# Editing a minibinder against a Streptomyces zinc-finger protein

The target is a putative zinc-finger domain-containing protein from Streptomyces, or possibly one domain of it.

Target sequence: MLCSRIRTAVSARLDGEGLPPGVTAGRLAAHLDACAACRQWEARARHLTEHVARLREADTTPTQGGEAPRRPRRTF

Starting binder: PSSLIVVLPDAPASVLLRLAERVKEALRPERVRVSRDGDTGSFTFERGDIRITIITHPPLNIPERDMTWEEFRRAIRAQ

Here is the predicted structure of the unmutated complex.
Amino acid sequence: MLCSRIRTAVSARLDGEGLPPGVTAGRLAAHLDACAACRQWEARARHLTEHVARLREADTTPTQGGEAPRRPRRTF
Amino acid sequence: PSSLIVVLPDAPASVLLRLAERVKEALRPERVRVSRDGDTGSFTFERGDIRITIITHPPLNIPERDMTWEEFRRAIRAQ
């Protein structure tokens, strides 16, 4: 199975989409077990996706709703 | 300033576009900078002091310049 098809499948899975035709969860797992390059690629793509999600969350909460107390104590 | 650099070699152009669309939705970049250095290319998405760079290998055949999101989307879809 080509690494490019695996990276397409990984990308779809990171978006919460189903796997593309011809790629089962079992085949994807077997390839990732056998291919360190694709495991690294998945980790990097996941890191990007998580970073993007954090940016999106910050953007959807523009108001300071329940402000937590900032510095509960200060030493002198 | 916030900066992220991600290296994603041997990604199909469709995958790179999918990832770039997630960046666009979250960051809403003012510009996309396309550059290359030898066998690698990069797409840098910027707004204010936030920057995300995706590094590719091999580089896509896209002109090295700053472009709008729509220009970038058109160029990557043509791949």

Every structure here is a model, and every gain, loss or tie is estimated by computer rather than measured.

## Round 1: L4M+E25F

The starting binder is our first template, the design to beat. Its L4, on the first strand, lies against target L48 and H51, and its E25, on the first helix, forms a salt bridge with target R56. What does L4M+E25F do?

Prediction: Affinity falls in the model, and the template stays. M4 keeps both neighbours and adds target H47, while F25 rests against R56. Losing the charge pair may cost more than the new packing returns, though either edit could be responsible.

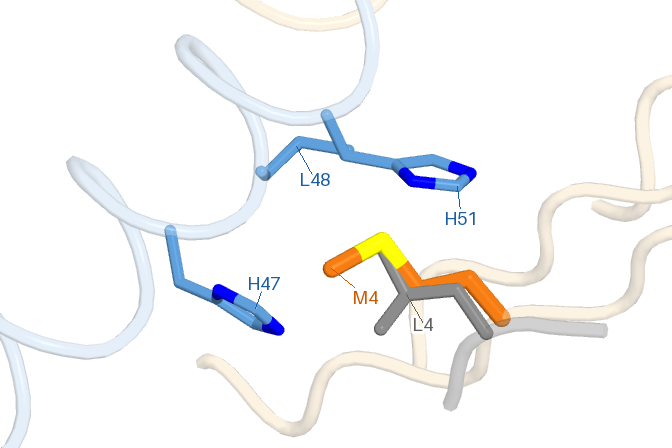
L4M beside target H47, L48 and H51, with the old side chain gray, the new one orange and target residues blue. Each close-up shows one of several predicted models, with close polar atoms joined by dashes; the text follows the consensus of the predictions, so the two can differ.

## Round 2: V6S+P12D

Binder V6, on the first strand, contacts target R44 and L48, and the loop residue P12 meets target S4. How does the more polar V6S+P12D fare?

Prediction: It ranks lower and is dropped. S6 retains only L48, and D12 just grazes target T8. Reduced packing probably outweighs a new salt bridge between binder D10 and target R7.

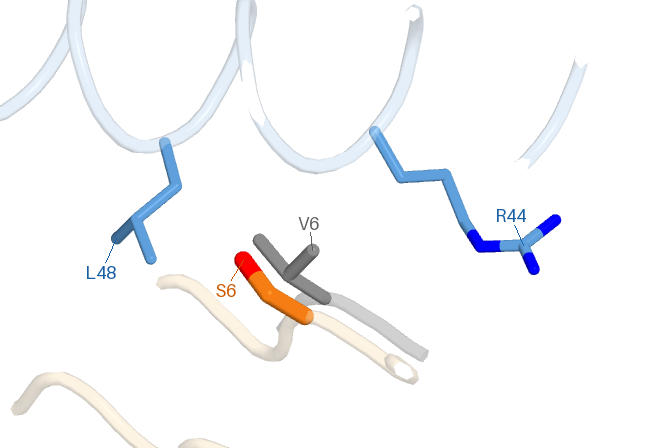
V6S with target R44 and L48.

## Round 3: R18Y

From the binder's first helix, R18 hydrogen-bonds to target S11, lies along S11, A12 and D15, and forms salt bridges with D15 and E17. What happens with R18Y?

Prediction: The result is a large predicted loss, so arginine stays. Y18 touches and hydrogen-bonds to D15 alone, and binder R22 also loses its bridge to D15. A neutral ring seems a poor substitute for positive charge at this acidic patch.

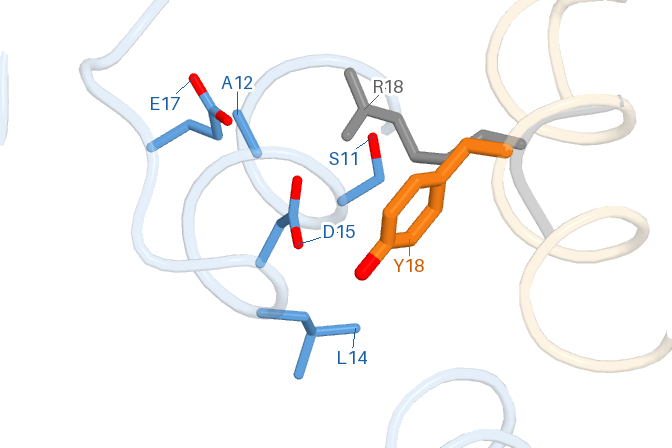
R18Y among target S11, A12, L14, D15 and E17.

## Round 4: P12L

Binder P12 sits against target S4, in the loop leading into the first helix. Does the larger, hydrophobic side chain of P12L make a difference?

Prediction: The rank is about the same, and the template stands. L12 only brushes target T8. Binder R22 gains packing with target D15 while binder V15 loses it with target S11, small changes that may offset each other.

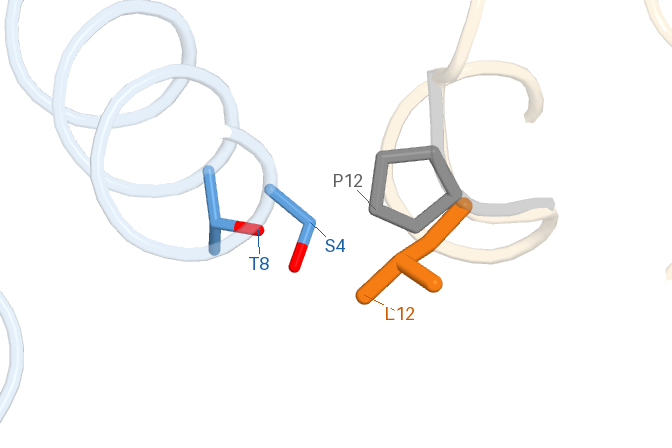
P12L near target S4 and T8.

## Round 5: V7I+R28T

On the binder's first strand, V7 makes a backbone hydrogen bond to target R44, while R28, in a loop, pairs with target D59. Where does V7I+R28T rank?

Prediction: It roughly ties with the template and is not adopted. I7 preserves the bond, which needs no particular side chain. T28 has no lasting contact, suggesting that the D59 salt bridge contributes little.

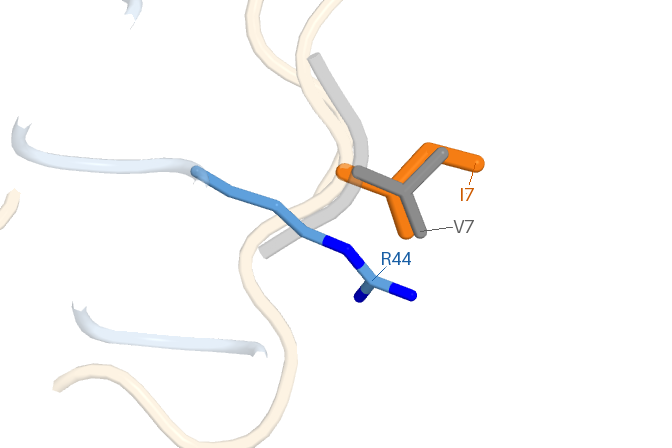
V7I next to target R44.

## Round 6: P1S

P1, at the binder's amino terminus, has no stable contact with the target. What would you expect from P1S?

Prediction: Predicted affinity rises, and P1S enters the template. S1 lightly touches P69, R70 and R71 near the target's carboxyl end, but such faint contacts do not explain the gain.

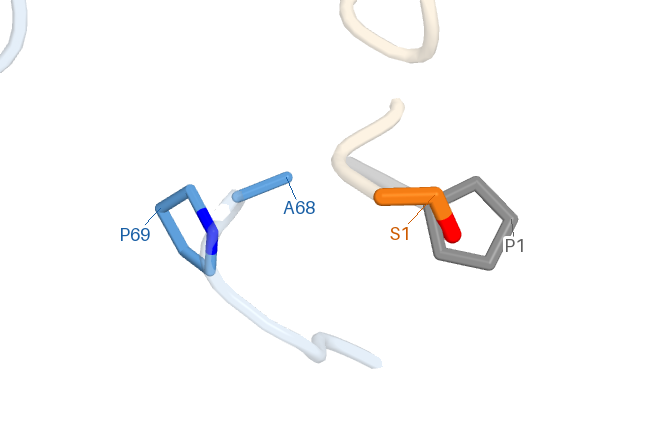
P1S near target A68 and P69, with the old binder laid onto the new pose.

## Round 7: R18P+I50V

Binder R18 engages target S11, A12, D15 and E17, and I50, on the binder's fourth strand, leans on target L55. What follows from R18P+I50V?

Prediction: The design ranks far lower and is discarded. P18 holds no target residue, V50 scarcely reaches L55, and binder A11 and P12 lose target W41 and S4, respectively. Proline removes the charge and may distort the helix, although the shorter V50 could share the blame.

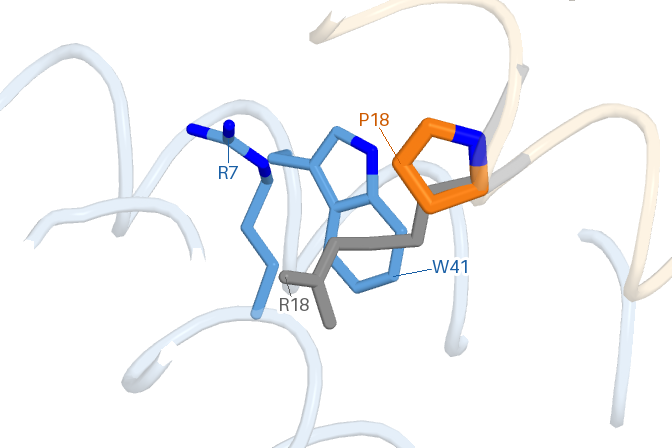
R18P with target R7 and W41, the old binder overlaid on the new pose.

## Round 8: A11M+L19H

Binder A11, in the loop, touches target W41, and L19, on the first helix, touches target L48. How does A11M+L19H compare with the template?

Prediction: It brings a predicted gain, and both edits are carried forward. M11 still contacts W41. H19 keeps L48 and also lies against target S11, hydrogen-bonding to it, while binder R18 loses its bond to S11 and binder V15 its contact there. Binder R22 adds packing with target D15. Histidine may suit this border between polar and nonpolar surface, but the round cannot separate the two edits.

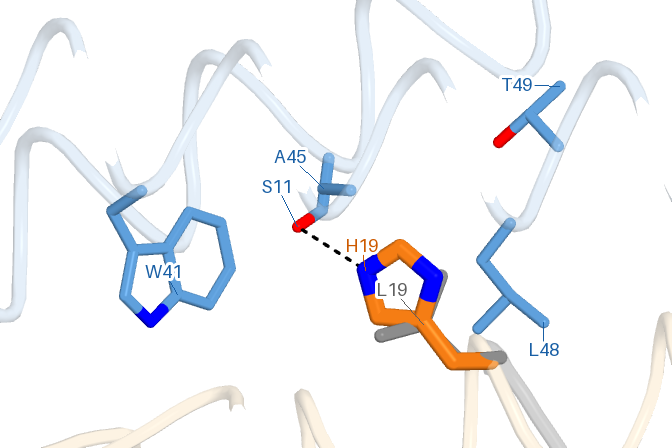
L19H among target S11, W41, A45, L48 and T49.

## Round 9: L8A+D10E

In the binder's loop, L8 nestles among target W41, R44 and A45, while D10 skims target R7. What comes of shortening one and lengthening the other with L8A+D10E?

Prediction: Predicted affinity falls sharply, and neither edit is kept. E10 forms a salt bridge with R7, but A8 reaches only W41, and binder R22 loses its packing with target D15. The likely cost is the space that leucine leaves empty.

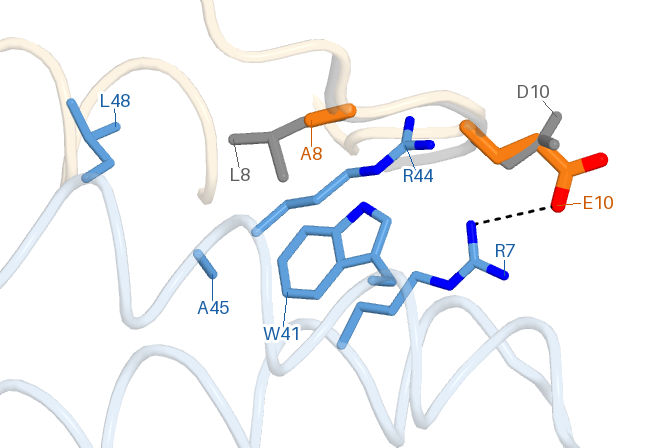
L8A+D10E with target R7, W41, R44, A45 and L48.

## Round 10: P12Q

Binder P12 still rests on target S4. What does a neutral, polar side chain do here, in P12Q?

Prediction: The ranking hardly moves, so proline remains. Q12 makes only glancing contact with target T8, as leucine does, which suggests a tolerant position at the rim of the interface.

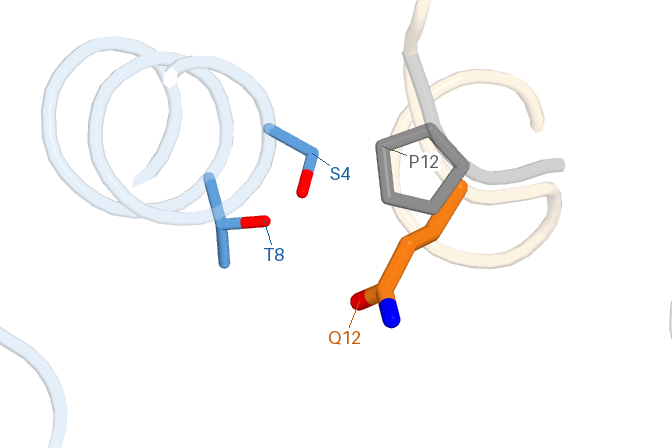
P12Q beside target S4 and T8.

## Round 11: D10Y+A26E

Binder D10 grazes target R7, and A26, on the first helix, contacts target V52 and R56. Which way, if any, does D10Y+A26E move the design?

Prediction: Predicted affinity holds about level, and the template is unchanged. Y10 brushes target S4 and R7. E26 keeps alanine's contacts and forms a salt bridge with R56, and binder L27 meets target L55. Binder E25 loses its own bridge to R56, however, so one charge pair may simply replace another.

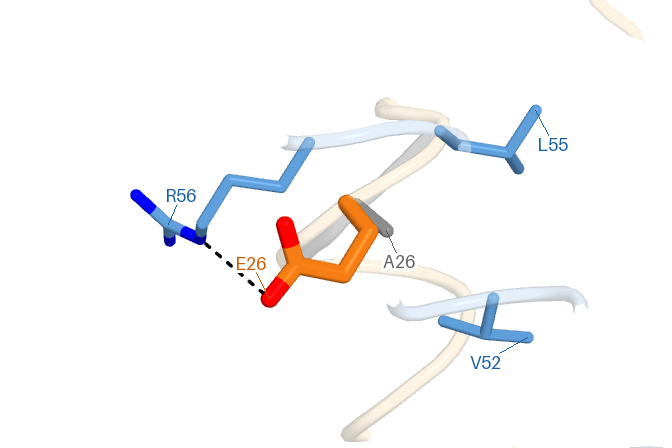
A26E with target V52, L55 and R56.

## Round 12: V7F+L8P

The backbone of binder V7 bonds to target R44, and its neighbour L8 fits against target W41, R44 and A45. What is the effect of V7F+L8P?

Prediction: A large predicted loss rules the pair out. The pose shifts: F7 loses the backbone bond and, along with binder I5, meets target L48, while P8 retains only W41. Binder L4 leaves target L48 and H51, and binder V6 leaves R44. Proline's constrained backbone, phenylalanine's bulk or both may unseat the first strand.

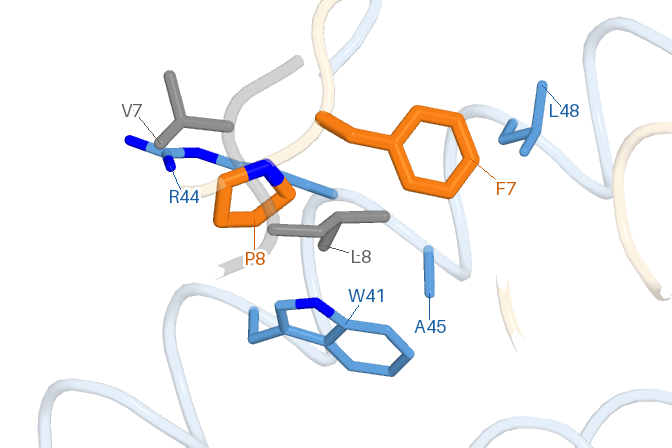
V7F+L8P against target W41, R44, A45 and L48.

## Round 13: H19M

Binder H19 touches target S11 and L48 and hydrogen-bonds to S11. How does a flexible, nonpolar side chain fare here, in H19M?

Prediction: It ranks lower, so histidine stays. M19 contacts target W41, A45 and L48. Binder V15 and R18 recover their earlier interactions with S11, but binder P9 loses its packing against W41. This single edit suggests that histidine's polar contact is worth more than extra hydrophobic contact.

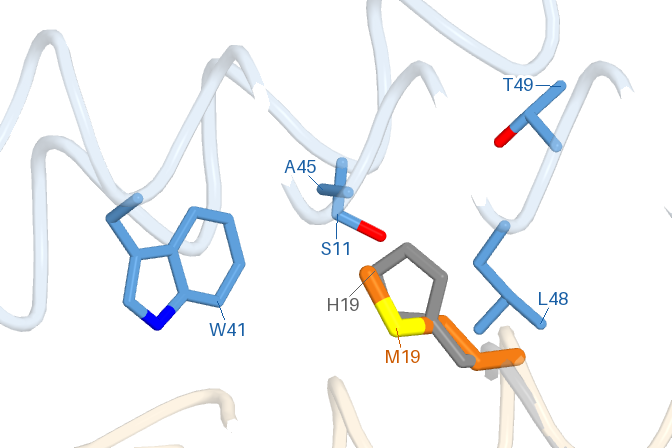
H19M amid target S11, W41, A45, L48 and T49.

## Round 14: P9Q+I52Q

In the binder's loop, P9 lies against target W41 and makes backbone hydrogen bonds to target R7 and W41. Binder I52, on the fourth strand, contacts target H51. What happens with P9Q+I52Q?

Prediction: Computed affinity falls, and the template is retained. Q9 keeps the backbone bonds and adds a hydrogen bond to target R44, but loses the W41 packing. Q52 bonds to H51 and touches target L48. The new bonds may not repay the cost of taking these polar groups out of water, and the loop may miss proline's rigidity.

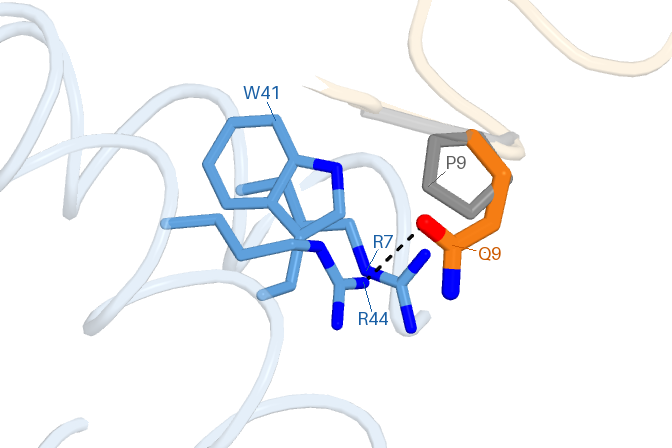
P9Q with target R7, W41 and R44.

## Round 15: S1P+L8F

In the current template, S1 has no persistent target contact, and L8 sits among target W41, R44 and A45. What does S1P+L8F do, restoring the original terminus and enlarging the loop residue?

Prediction: The pair ranks lower and is set aside. P1 likewise has no stable partner. F8 adds target L48, while binder V6 loses L48 and binder A26 loses target V52. Binder L4 and H19 gain target H47 and A45, respectively, and binder D10 forms a salt bridge with target R7. Either edit might account for the loss.

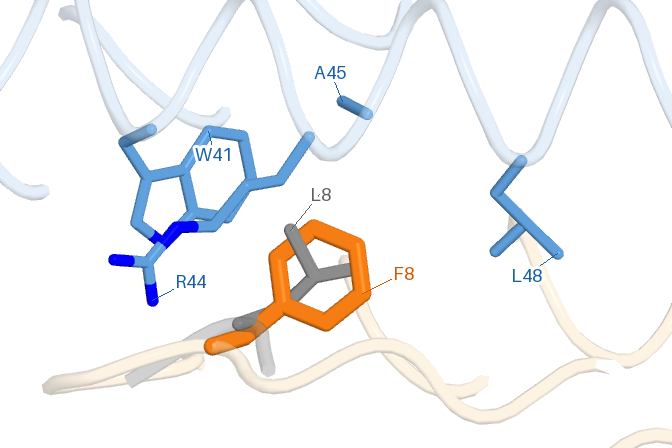
L8F beside target W41, R44, A45 and L48.

## Round 16: L8F

Now S1 stays, and only binder L8, with its contacts to target W41, R44 and A45, changes. What does L8F do alone?

Prediction: It gives a predicted loss, and leucine is kept. F8 again adds target L48 to leucine's contacts, binder H19 gains A45, and binder A26 loses target V52. The ring may be too bulky, disturbing how the helix sits farther along.

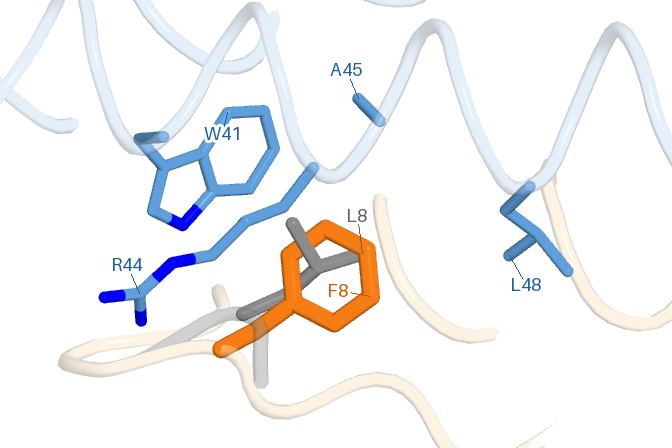
L8F with target W41, R44, A45 and L48.

## Round 17: S2E+H19G

Binder S2, on the first strand, just reaches target H51, while binder H19 spans target S11 and L48. Where does S2E+H19G land?

Prediction: It ranks far lower, leaving the template in place. E2 only skims target H51 and L55, and G19 has no lasting contact. Binder P9 and M11 both lose packing with target W41, although binder V15 and R18 regain their S11 interactions. Glycine probably leaves a gap and loosens the helix, but S2E is not tested separately.

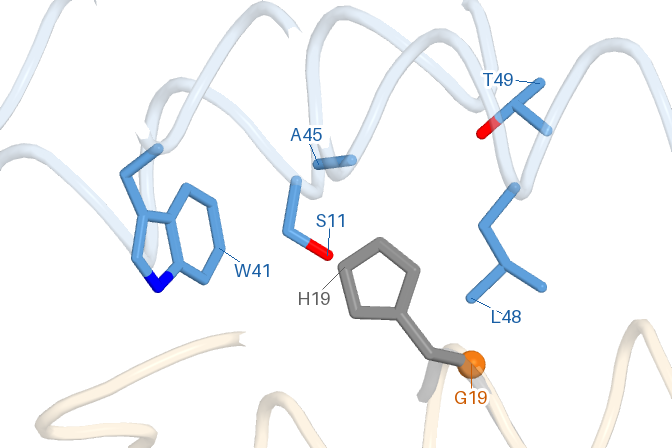
H19G near target S11, W41, A45, L48 and T49.

## What this target wants from a binder

The best design is the template set in round 8, carrying P1S+A11M+L19H. It ranks far higher than the start, and its interface is predicted with confidence.

Final binder: SSSLIVVLPDMPASVLLRHAERVKEALRPERVRVSRDGDTGSFTFERGDIRITIITHPPLNIPERDMTWEEFRRAIRAQ

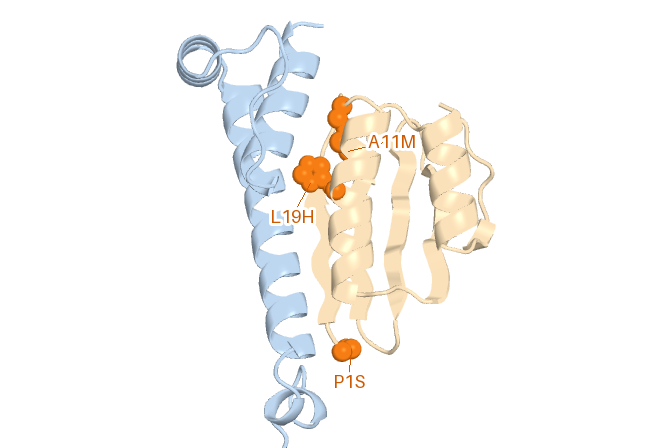
The whole final complex, with the target pale blue, the binder pale orange and side chains that differ from the start as orange spheres.

The predictions favor a closely fitted hydrophobic surface against the target helix bearing W41, R44, A45, L48 and H51. Binder L4, V6, L8, P9, M11, I52 and I54 supply it, alongside backbone hydrogen bonds from V7 and P9. Leucine is the best residue tried at binder position 8: phenylalanine ranks lower, and paired edits containing alanine or proline rank far lower. Designs with polar replacements at binder positions 6, 9 and 52 also lose ground, though none of these is tested alone.

On the binder's first helix, the models favor arginine at 18, facing target D15 and E17 with support from binder R22, and histidine at 19, which both bonds to target S11 and touches target L48. They argue against removing the charge at 18 or putting proline or glycine into this stretch.

Binder positions 12 and 28 appear more tolerant, and serine is preferred to proline at position 1 for no evident structural reason. New salt bridges from binder positions 10 and 26 bring no predicted gain in the combinations tried, so the predictions favor securing L8, R18 and H19 before adding contacts around them.